# Design review of a nanobody against dTTP/UTP pyrophosphatase

The target was dTTP/UTP pyrophosphatase from Methanosarcinaceae.

Target sequence: MERIILASASPRRKELLKMLTGDRFQVFTSSYDEGTAQKSDPAELVTRNSLGKAREVARHFNDGVIISADTVVLCREEILGKPDNAAMAKGMLRKVSGQQVQAITGITVLDVSRNREITRHEITNLWIKQLSEEDVESYVNSGEPFGKAGAFAVQGKGALFVERIEGDFFNAVGLPLFRLGRMLKEMGIQL

Starting nanobody, numbered sequentially along the chain: QVQLVESGGGSVQAGGSLRLSCAASGQTSDLSAMGWFRQAPGKEREGVAALIRITGTTYYADSVKGRFTVSLDNAKNTVYLQMNSLKPEDTALYYCAAAPVVDTGGINWDNFNYWGQGTQVTVSA

Predicted starting complex, target first:
Amino acid sequence: MERIILASASPRRKELLKMLTGDRFQVFTSSYDEGTAQKSDPAELVTRNSLGKAREVARHFNDGVIISADTVVLCREEILGKPDNAAMAKGMLRKVSGQQVQAITGITVLDVSRNREITRHEITNLWIKQLSEEDVESYVNSGEPFGKAGAFAVQGKGALFVERIEGDFFNAVGLPLFRLGRMLKEMGIQL
Amino acid sequence: QVQLVESGGGSVQAGGSLRLSCAASGQTSDLSAMGWFRQAPGKEREGVAALIRITGTTYYADSVKGRFTVSLDNAKNTVYLQMNSLKPEDTALYYCAAAPVVDTGGINWDNFNYWGQGTQVTVSA
Repeated sequence: MERIILASASPRRKELLKMLTGDRFQVFTSSYDEGTAQKSDPAELVTRNSLGKAREVARHFNDGVIISADTVVLCREEILGKPDNAAMAKGMLRKVSGQQVQAITGITVLDVSRNREITRHEITNLWIKQLSEEDVESYVNSGEPFGKAGAFAVQGKGALFVERIEGDFFNAVGLPLFRLGRMLKEMGIQL
Repeated sequence: QVQLVESGGGSVQAGGSLRLSCAASGQTSDLSAMGWFRQAPGKEREGVAALIRITGTTYYADSVKGRFTVSLDNAKNTVYLQMNSLKPEDTALYYCAAAPVVDTGGINWDNFNYWGQGTQVTVSA
């Protein structure tokens, strides 16, 4: 059985990976500088970031399989990352209000001892209801927007805002499990 | 479930140029690298040129460096091989190929699992 390393501090990605592996992985957070979010094609941005994270973590190990991910929300051609403060979170929520948005995740699987890697992306479409100012204020005050691309979570209180999901639900949470499973199979990695 | 279709082969005199094209279709998002191999009569198939889609990094066999250029049009899922200063030794059946997995150190020609039908290039003295 191969040692699995999740290159992410995200609690949601930890829980999602547990669905595939149980507790048979360790976390090692990347120090990779993710760069500027606003100038790239979203798929290129998240794939570049996930690859950079995986390669940075790989330097600390002589074997094992590294799984990394990076997620943004695309709304009307604007890339929305994670909010730094309440004002930013409210601004992001007002932008996604009443819109169709895309959760776009880059995923990398890197096998250290075999010196092999693959990087892919996944896209999930989300329809957000019209948000009242009360919706925005109370949701930001709950604290849930922080750490979430686009300032909302599809799993949690933010579920009340998501009218429809098209695509991989787990991608919208933070880690596209179906695509990850296919990537692991392509790499010859047994879970 | 990836299909690769080559075009652009033909006959040319030594010193001439040809440009090969390879259109990819199907589940092309599953491809990490694309490139070209060739097989001359009586010889084993060899890697010629390849690129990694995410980084754009290119790789060439020593025998073609400086003469051949590989490039990719991501919008069309099409990889090209520009072949300049052709020699009779370049005569071969040229295959487009693609790899779902790459090595972290670069191109490993053994990782190429998808193949086109091949297009003939003939270079006369």

All structures and binding effects described here were predicted by computation, and none was measured.

Round 1. The p.Val101Asp variant, set against the starting design, was a far weaker predicted binder. In CDR3, Val101 had rested against target Arg116, Ile118 and Met187, whereas the variant could not be placed reliably on the target. A carboxylate probably paid too much to shed its water in this partly hydrophobic spot.

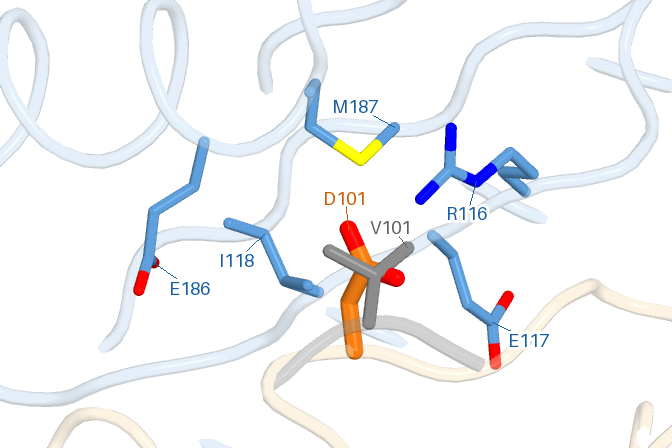
The p.Val101Asp variant, overlaid on the earlier pose near target Arg116, Ile118 and Met187, with the old side chain gray, the new one orange and target residues blue. Here and below, any dashes link polar atoms that lie close in one sampled model; a bond that most other predictions lack is treated as absent in the text.

Round 2. With p.Ser29Phe, predicted binding went down sharply from that of the parent (the best design so far, here still the starting one). Ser29 in CDR1 had hydrogen-bonded through its backbone to target Arg120. No dependable complex emerged with phenylalanine, perhaps because a large nonpolar ring suited this charged surface poorly.

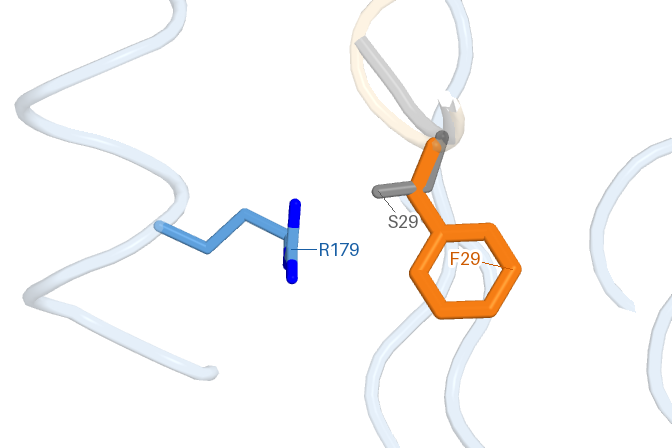
The p.Ser29Phe replacement beside target Arg179.

Round 3. Relative to the parent, p.Ser29Asp made the predicted interaction stronger. Asp29 kept the backbone hydrogen bond to target Arg120, and in CDR3 the backbone of Thr104 gained one to target Arg55. The aspartate formed no salt bridge, so its own contacts did not explain the gain, though longer-range attraction to the target's arginines may have helped. This variant became the parent.

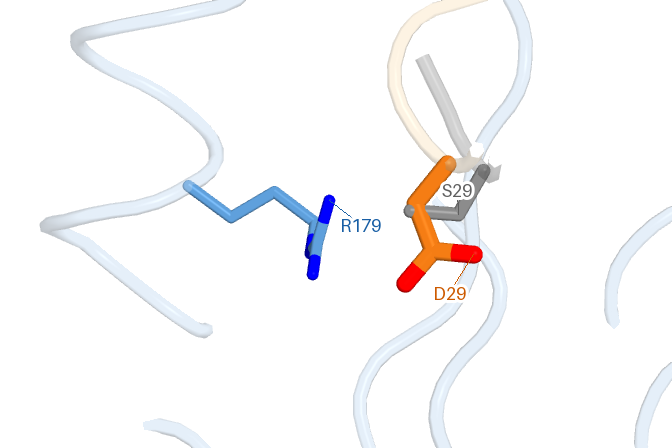
The p.Ser29Asp replacement beside target Arg179.

Round 4. Together, p.Leu31Ile, p.Ser32Gly and p.Ile54Thr greatly destabilized the modelled complex. In CDR1, Leu31 had only grazed target Arg120 while Ser32 hydrogen-bonded to it, and Ile54 in CDR2 had leaned on target Thr119. The variant had no reliable placement. Losing the serine hydroxyl or shrinking the isoleucine could each have mattered, but the effects could not be separated.

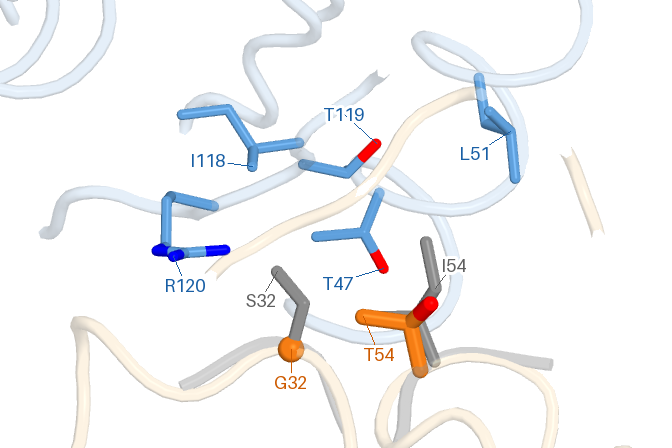
The p.Ile54Thr and p.Ser32Gly replacements, overlaid on the earlier pose near target Thr47, Leu51, Thr119 and Arg120.

Round 5. Introducing p.Ser32Arg, p.Thr55Ser and p.Thr104Pro gave much looser predicted binding, with no credible arrangement of the chains. The parent's Thr104 had paired backbone to backbone with target Asn115, and proline lacks the amide hydrogen such pairing often needs. Arg32 also put a positive charge where serine had bonded to target Arg120. Thr55 in CDR2 had merely brushed target Leu51, making it the least obvious suspect.

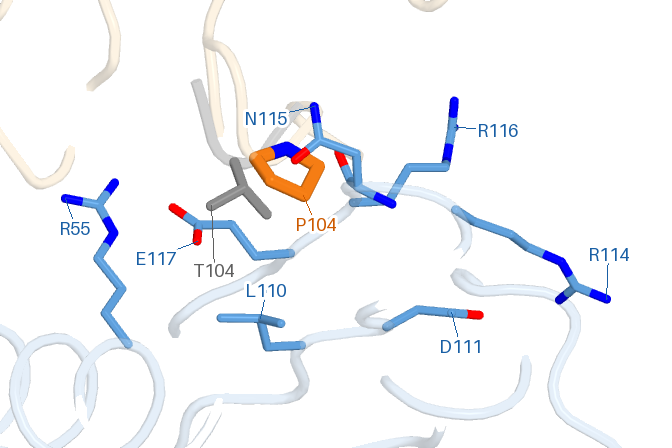
The p.Thr104Pro replacement, overlaid on the earlier pose near target Arg55, Leu110, Asn115 and Glu117.

Round 6. Carrying p.Val102Arg, the nanobody was predicted to bind far less readily. Val102 had made a backbone-to-backbone hydrogen bond with Glu117 on a target strand. Arginine might have been expected to complement that glutamate, yet no trustworthy complex resulted. Valine favors an extended backbone, and the long, charged replacement may have disturbed the pairing.

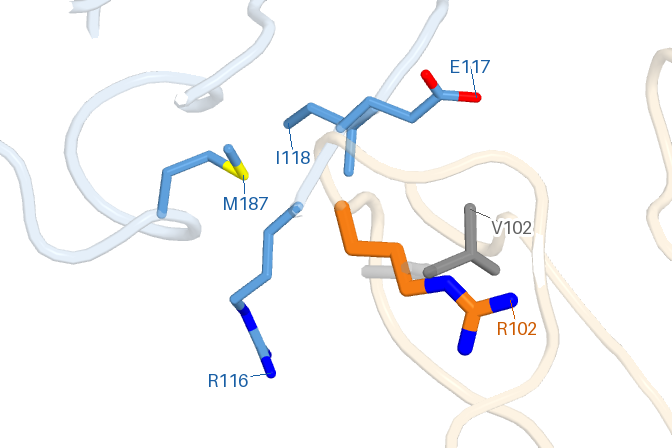
The p.Val102Arg variant, overlaid on the earlier pose near target Arg116, Glu117 and Ile118.

Round 7. The variant with p.Asp29Ser, p.Ser32Arg and p.Pro100Tyr was a much weaker predicted binder than the parent. All three original residues had hydrogen-bonded to target Arg120, Asp29 and Pro100 through their backbones, and Pro100 in CDR3 had also contacted target Glu186. The variant could not be positioned with confidence. It undid the round 3 replacement and again set arginine at position 32, where repulsion from target Arg120 was plausible but never isolated.

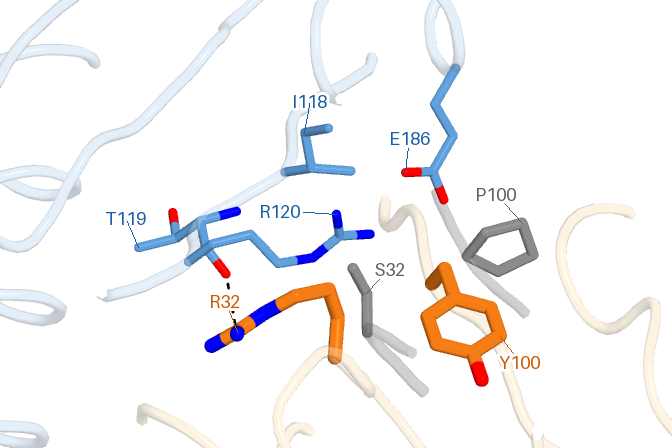
The p.Ser32Arg and p.Pro100Tyr replacements near target Ile118, Thr119, Arg120 and Glu186.

Round 8. With p.Asp29Asn, p.Ser32Ala and p.Ile54Leu, computed binding fell steeply and the binding geometry became uncertain. The replacements looked conservative, but they removed the charge at position 29, deleted the hydroxyl that had bonded to target Arg120, and reshaped the side chain lying against target Thr119. As in round 4, position 32 lost its polar group alongside other changes, so its importance was only suggested.

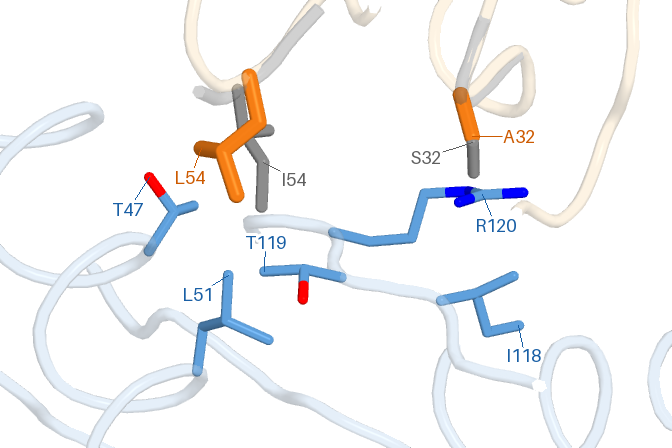
The p.Ile54Leu and p.Ser32Ala replacements near target Thr47, Leu51, Thr119 and Arg120.

Round 9. Relative to the parent, p.Val101Ile with p.Asp103Pro made the predicted interaction far weaker. Val101 had nestled among target Arg116, Ile118, Glu186 and Met187, while Asp103 had only skimmed target Asn115 and Arg116. No convincing complex was obtained. Isoleucine added just one carbon, whereas proline constrained the backbone between the nanobody's two strand-pairing residues, Val102 and Thr104, and seemed the likelier cause.

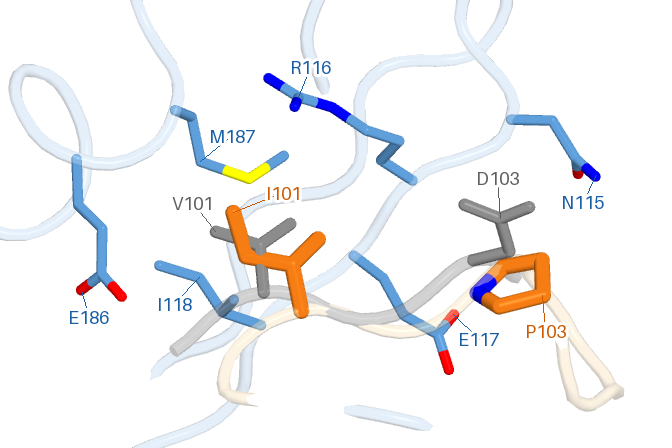
The p.Val101Ile and p.Asp103Pro replacements near target Asn115, Arg116, Ile118 and Met187.

Round 10. The pair p.Val101Ile and p.Gly105Tyr stabilized the modelled complex. Ile101 met the same target residues as valine, and its tolerance here pointed further to the proline in round 9. Where Gly105 had scarcely reached target Asn115, Tyr105 lay against it and added a backbone hydrogen bond. Nanobody Asp103 also gained a bond to target Asn115, Val102 settled against target Glu117, and Asp30 gained a salt bridge to target Arg120. In exchange, the backbone bonds from Asp29 to target Arg120 and from Thr104 to target Arg55 were lost, as was the Asp30 salt bridge to target Arg182. A closer fit around Asn115 plausibly outweighed those losses, although neither replacement was tested alone. Both passed into the new parent.

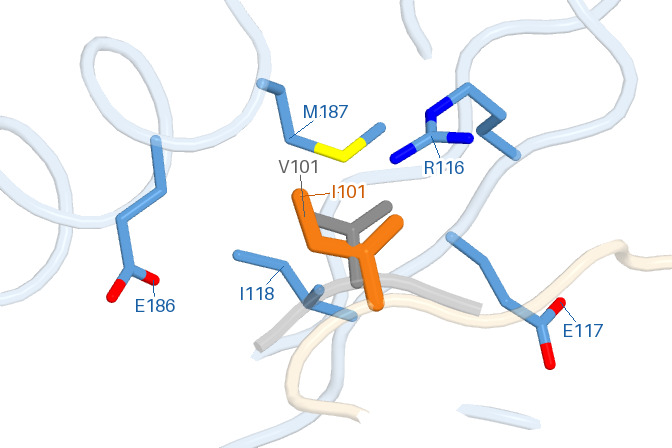
The p.Val101Ile replacement among target Arg116, Ile118, Glu186 and Met187.

Round 11. Introducing p.Asp30Ser, p.Asp103Tyr and p.Asn111Gln led to far looser predicted binding and no well-defined complex. In the parent, Asp30 had formed a salt bridge with target Arg120 and Asp103 a hydrogen bond with target Asn115, while Asn111 had sat at the fringe of target Arg116. Removing both carboxylates probably weakened both ends of the interface at once.

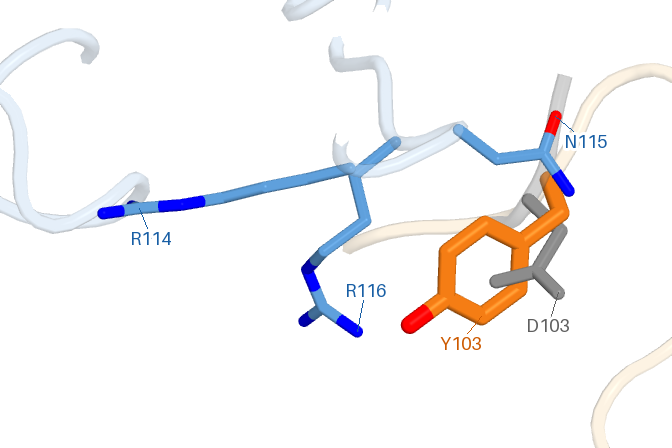
The p.Asp103Tyr replacement, overlaid on the earlier pose near target Arg114, Asn115 and Arg116.

Round 12. With p.Asn113Asp, the nanobody was predicted to bind less readily. Neither residue at this CDR3 position made a persistent contact with the target, so the contacts did not explain the decline. Extra negative charge was evidently not helpful everywhere.

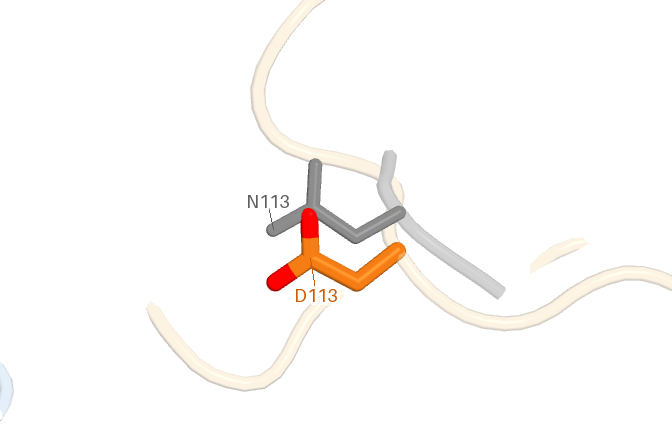
The p.Asn113Asp replacement, with no target residue close enough to be drawn.

Round 13. The variant combining p.Asp29Gly, p.Asp30Glu and p.Thr104Met, set against the parent, was a far weaker predicted binder. Gly29 gave up the aspartate's contact with target His121 and only grazed target Arg120. Glu30 kept the backbone bond to target Arg120, but its salt bridge moved to target Arg182 and it came near the like-charged target Glu186. Met104 kept the pairing with target Asn115, reached target Leu110 and made a backbone bond to target Arg55, but lost threonine's hydrogen bond to target Glu117. Nanobody Tyr105 also lost its bond to target Asn115. The longer side chains found new partners, apparently at the expense of better-placed polar contacts.

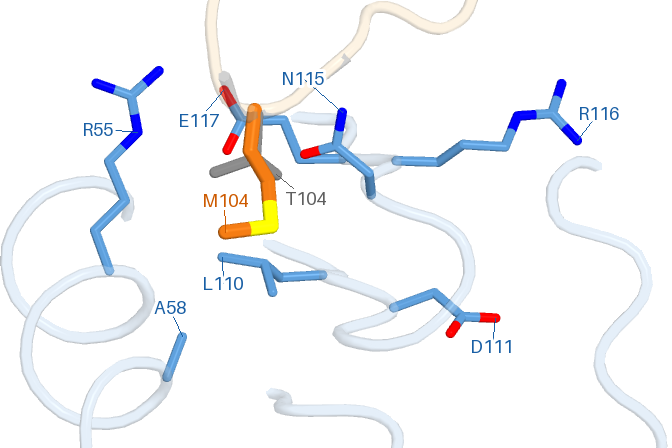
The p.Thr104Met replacement near target Arg55, Leu110, Asn115 and Glu117.

Round 14. With p.Ser32Gln, p.Pro100Arg and p.Ile101Val, predicted binding went up. Gln32 kept serine's hydrogen bond to target Arg120 and reached further, lying along target Ile118 and Thr119 and bonding to the latter's backbone. Arg100 retained the backbone bond to target Arg120 and added a salt bridge to target Glu186, at the price of sitting near Arg120's positive charge. Restored Val101 kept isoleucine's contacts except for target Met187. The new polar contacts offered a likely explanation, though no single replacement could be credited. All three were carried forward.

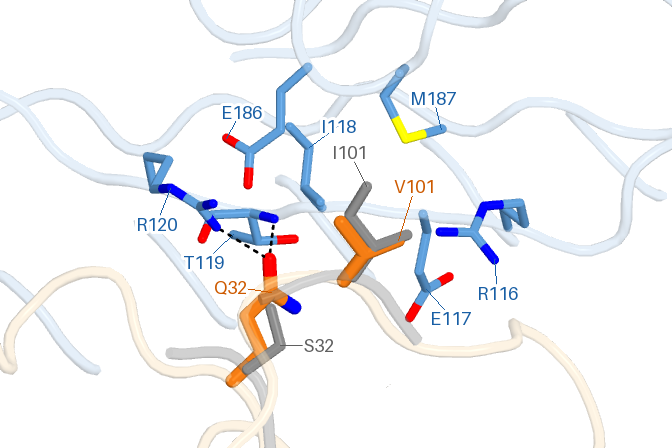
The p.Ile101Val and p.Ser32Gln replacements near target Arg116, Ile118, Thr119 and Arg120.

Round 15. Relative to the new parent, p.Arg100Glu with p.Asp103Pro made the computed interaction much weaker, leaving no reliable placement. Glutamate put a like charge where Arg100 had bridged to target Glu186. Proline removed the side chain that had bonded to target Asn115 and again constrained the strand-pairing segment. Either could have accounted for the loss.

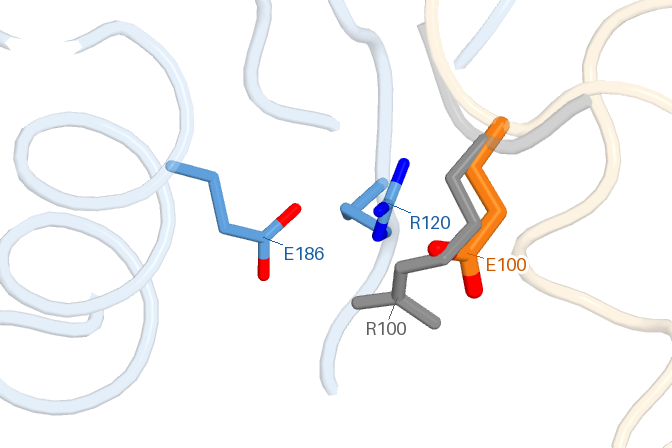
The p.Arg100Glu replacement near target Arg120 and Glu186.

Round 16. Together, p.Val101Asp and p.Val102Ala severely destabilized the predicted complex, which had no dependable geometry. Val101 had contacted target Arg116, Ile118 and Glu186, and Val102 had paired with and leaned on target Glu117. Aspartate at position 101 had been enough to cause a large loss in round 1, so any added cost of alanine remained unknown.

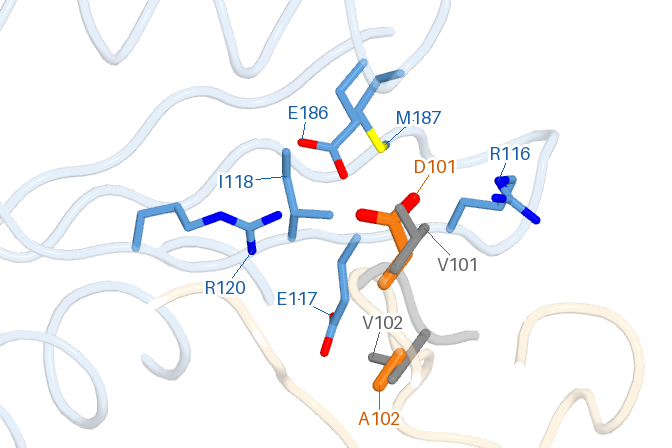
The p.Val101Asp and p.Val102Ala replacements, overlaid on the earlier pose near target Arg116, Glu117, Ile118 and Glu186.

Round 17. Introducing p.Ile54Leu, p.Arg100Met and p.Asp103Lys gave much looser modelled binding, and the nanobody could not be confidently located on the target. Ile54 had by now fitted against target Thr47, Arg48, Leu51 and Thr119, and leucine's different branching may have fitted less well. Methionine could not keep the salt bridge to target Glu186, and lysine reversed the charge of the residue bonded to target Asn115. Their separate contributions were unresolved.

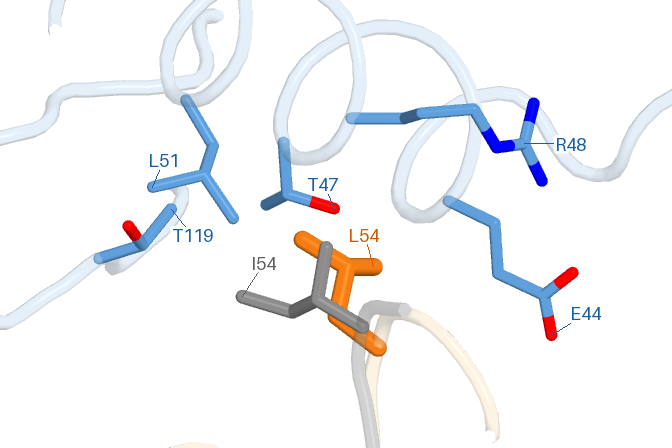
The p.Ile54Leu replacement, overlaid on the earlier pose near target Thr47, Arg48, Leu51 and Thr119.

Round 18. Bearing p.Gln32Tyr, p.Arg100Asp and p.Asp103Ile, the nanobody was predicted to bind far less readily, with no credible complex. Tyrosine replaced the amide that had bonded to target Thr119 and Arg120, aspartate replaced the positive partner of target Glu186, and isoleucine offered no side-chain bond to target Asn115. The loss probably reflected the disruption of several polar contacts together.

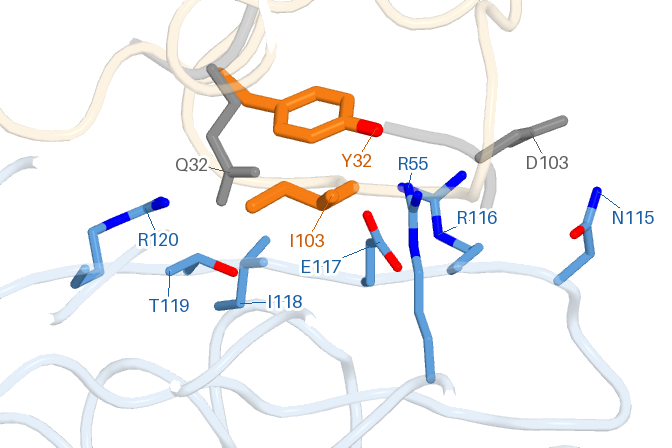
The p.Asp103Ile and p.Gln32Tyr replacements near target Asn115, Ile118, Thr119 and Arg120.

The best design overall came from round 14 and differed from the start by p.Ser29Asp, p.Ser32Gln, p.Pro100Arg and p.Gly105Tyr. Its predicted binding was far better than the starting nanobody's, and its interface was modelled with moderate confidence.

Final sequence: QVQLVESGGGSVQAGGSLRLSCAASGQTDDLQAMGWFRQAPGKEREGVAALIRITGTTYYADSVKGRFTVSLDNAKNTVYLQMNSLKPEDTALYYCAAARVVDTYGINWDNFNYWGQGTQVTVSA

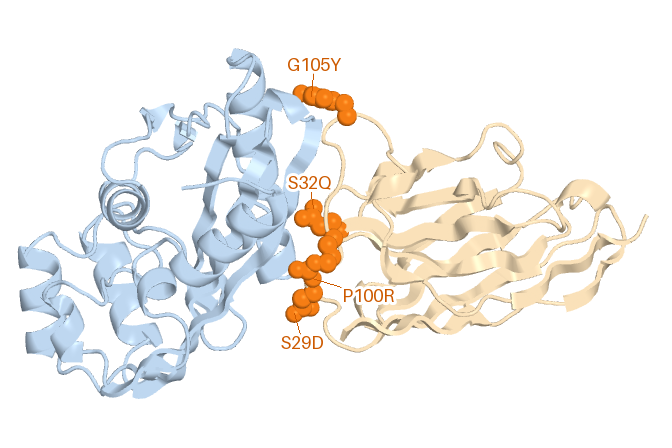
The whole final complex, with the target pale blue, the nanobody pale orange and the side chains that differ from the start as orange spheres.

The predictions favored a nanobody that followed the target strand from Asn115 to His121. In CDR3, that meant a branched hydrophobic residue at position 101 against target Ile118, Val102 and Thr104 pairing with the backbones of target Glu117 and Asn115, and Asp103 and Tyr105 gathered around target Asn115. At the other end, they favored Asp29 beside target His121, Asp30 bridging to target Arg120 and Arg179, a neutral hydrogen-bonding glutamine at position 32, and Arg100 paired with target Glu186. Ile54 supplied a nonpolar contact with the target helix carrying Thr47 and Leu51.

The clearest replacements to avoid, each tested alone, were phenylalanine at nanobody position 29, aspartate at 101, arginine at 102 and, less severely, aspartate at 113. The predictions also disfavored designs with proline at 103 or 104, arginine or a side chain unable to hydrogen-bond at 32, an acid at 100, or any tested substitute for Asp30, Ile54 or Asp103, although that evidence came only from combined replacements.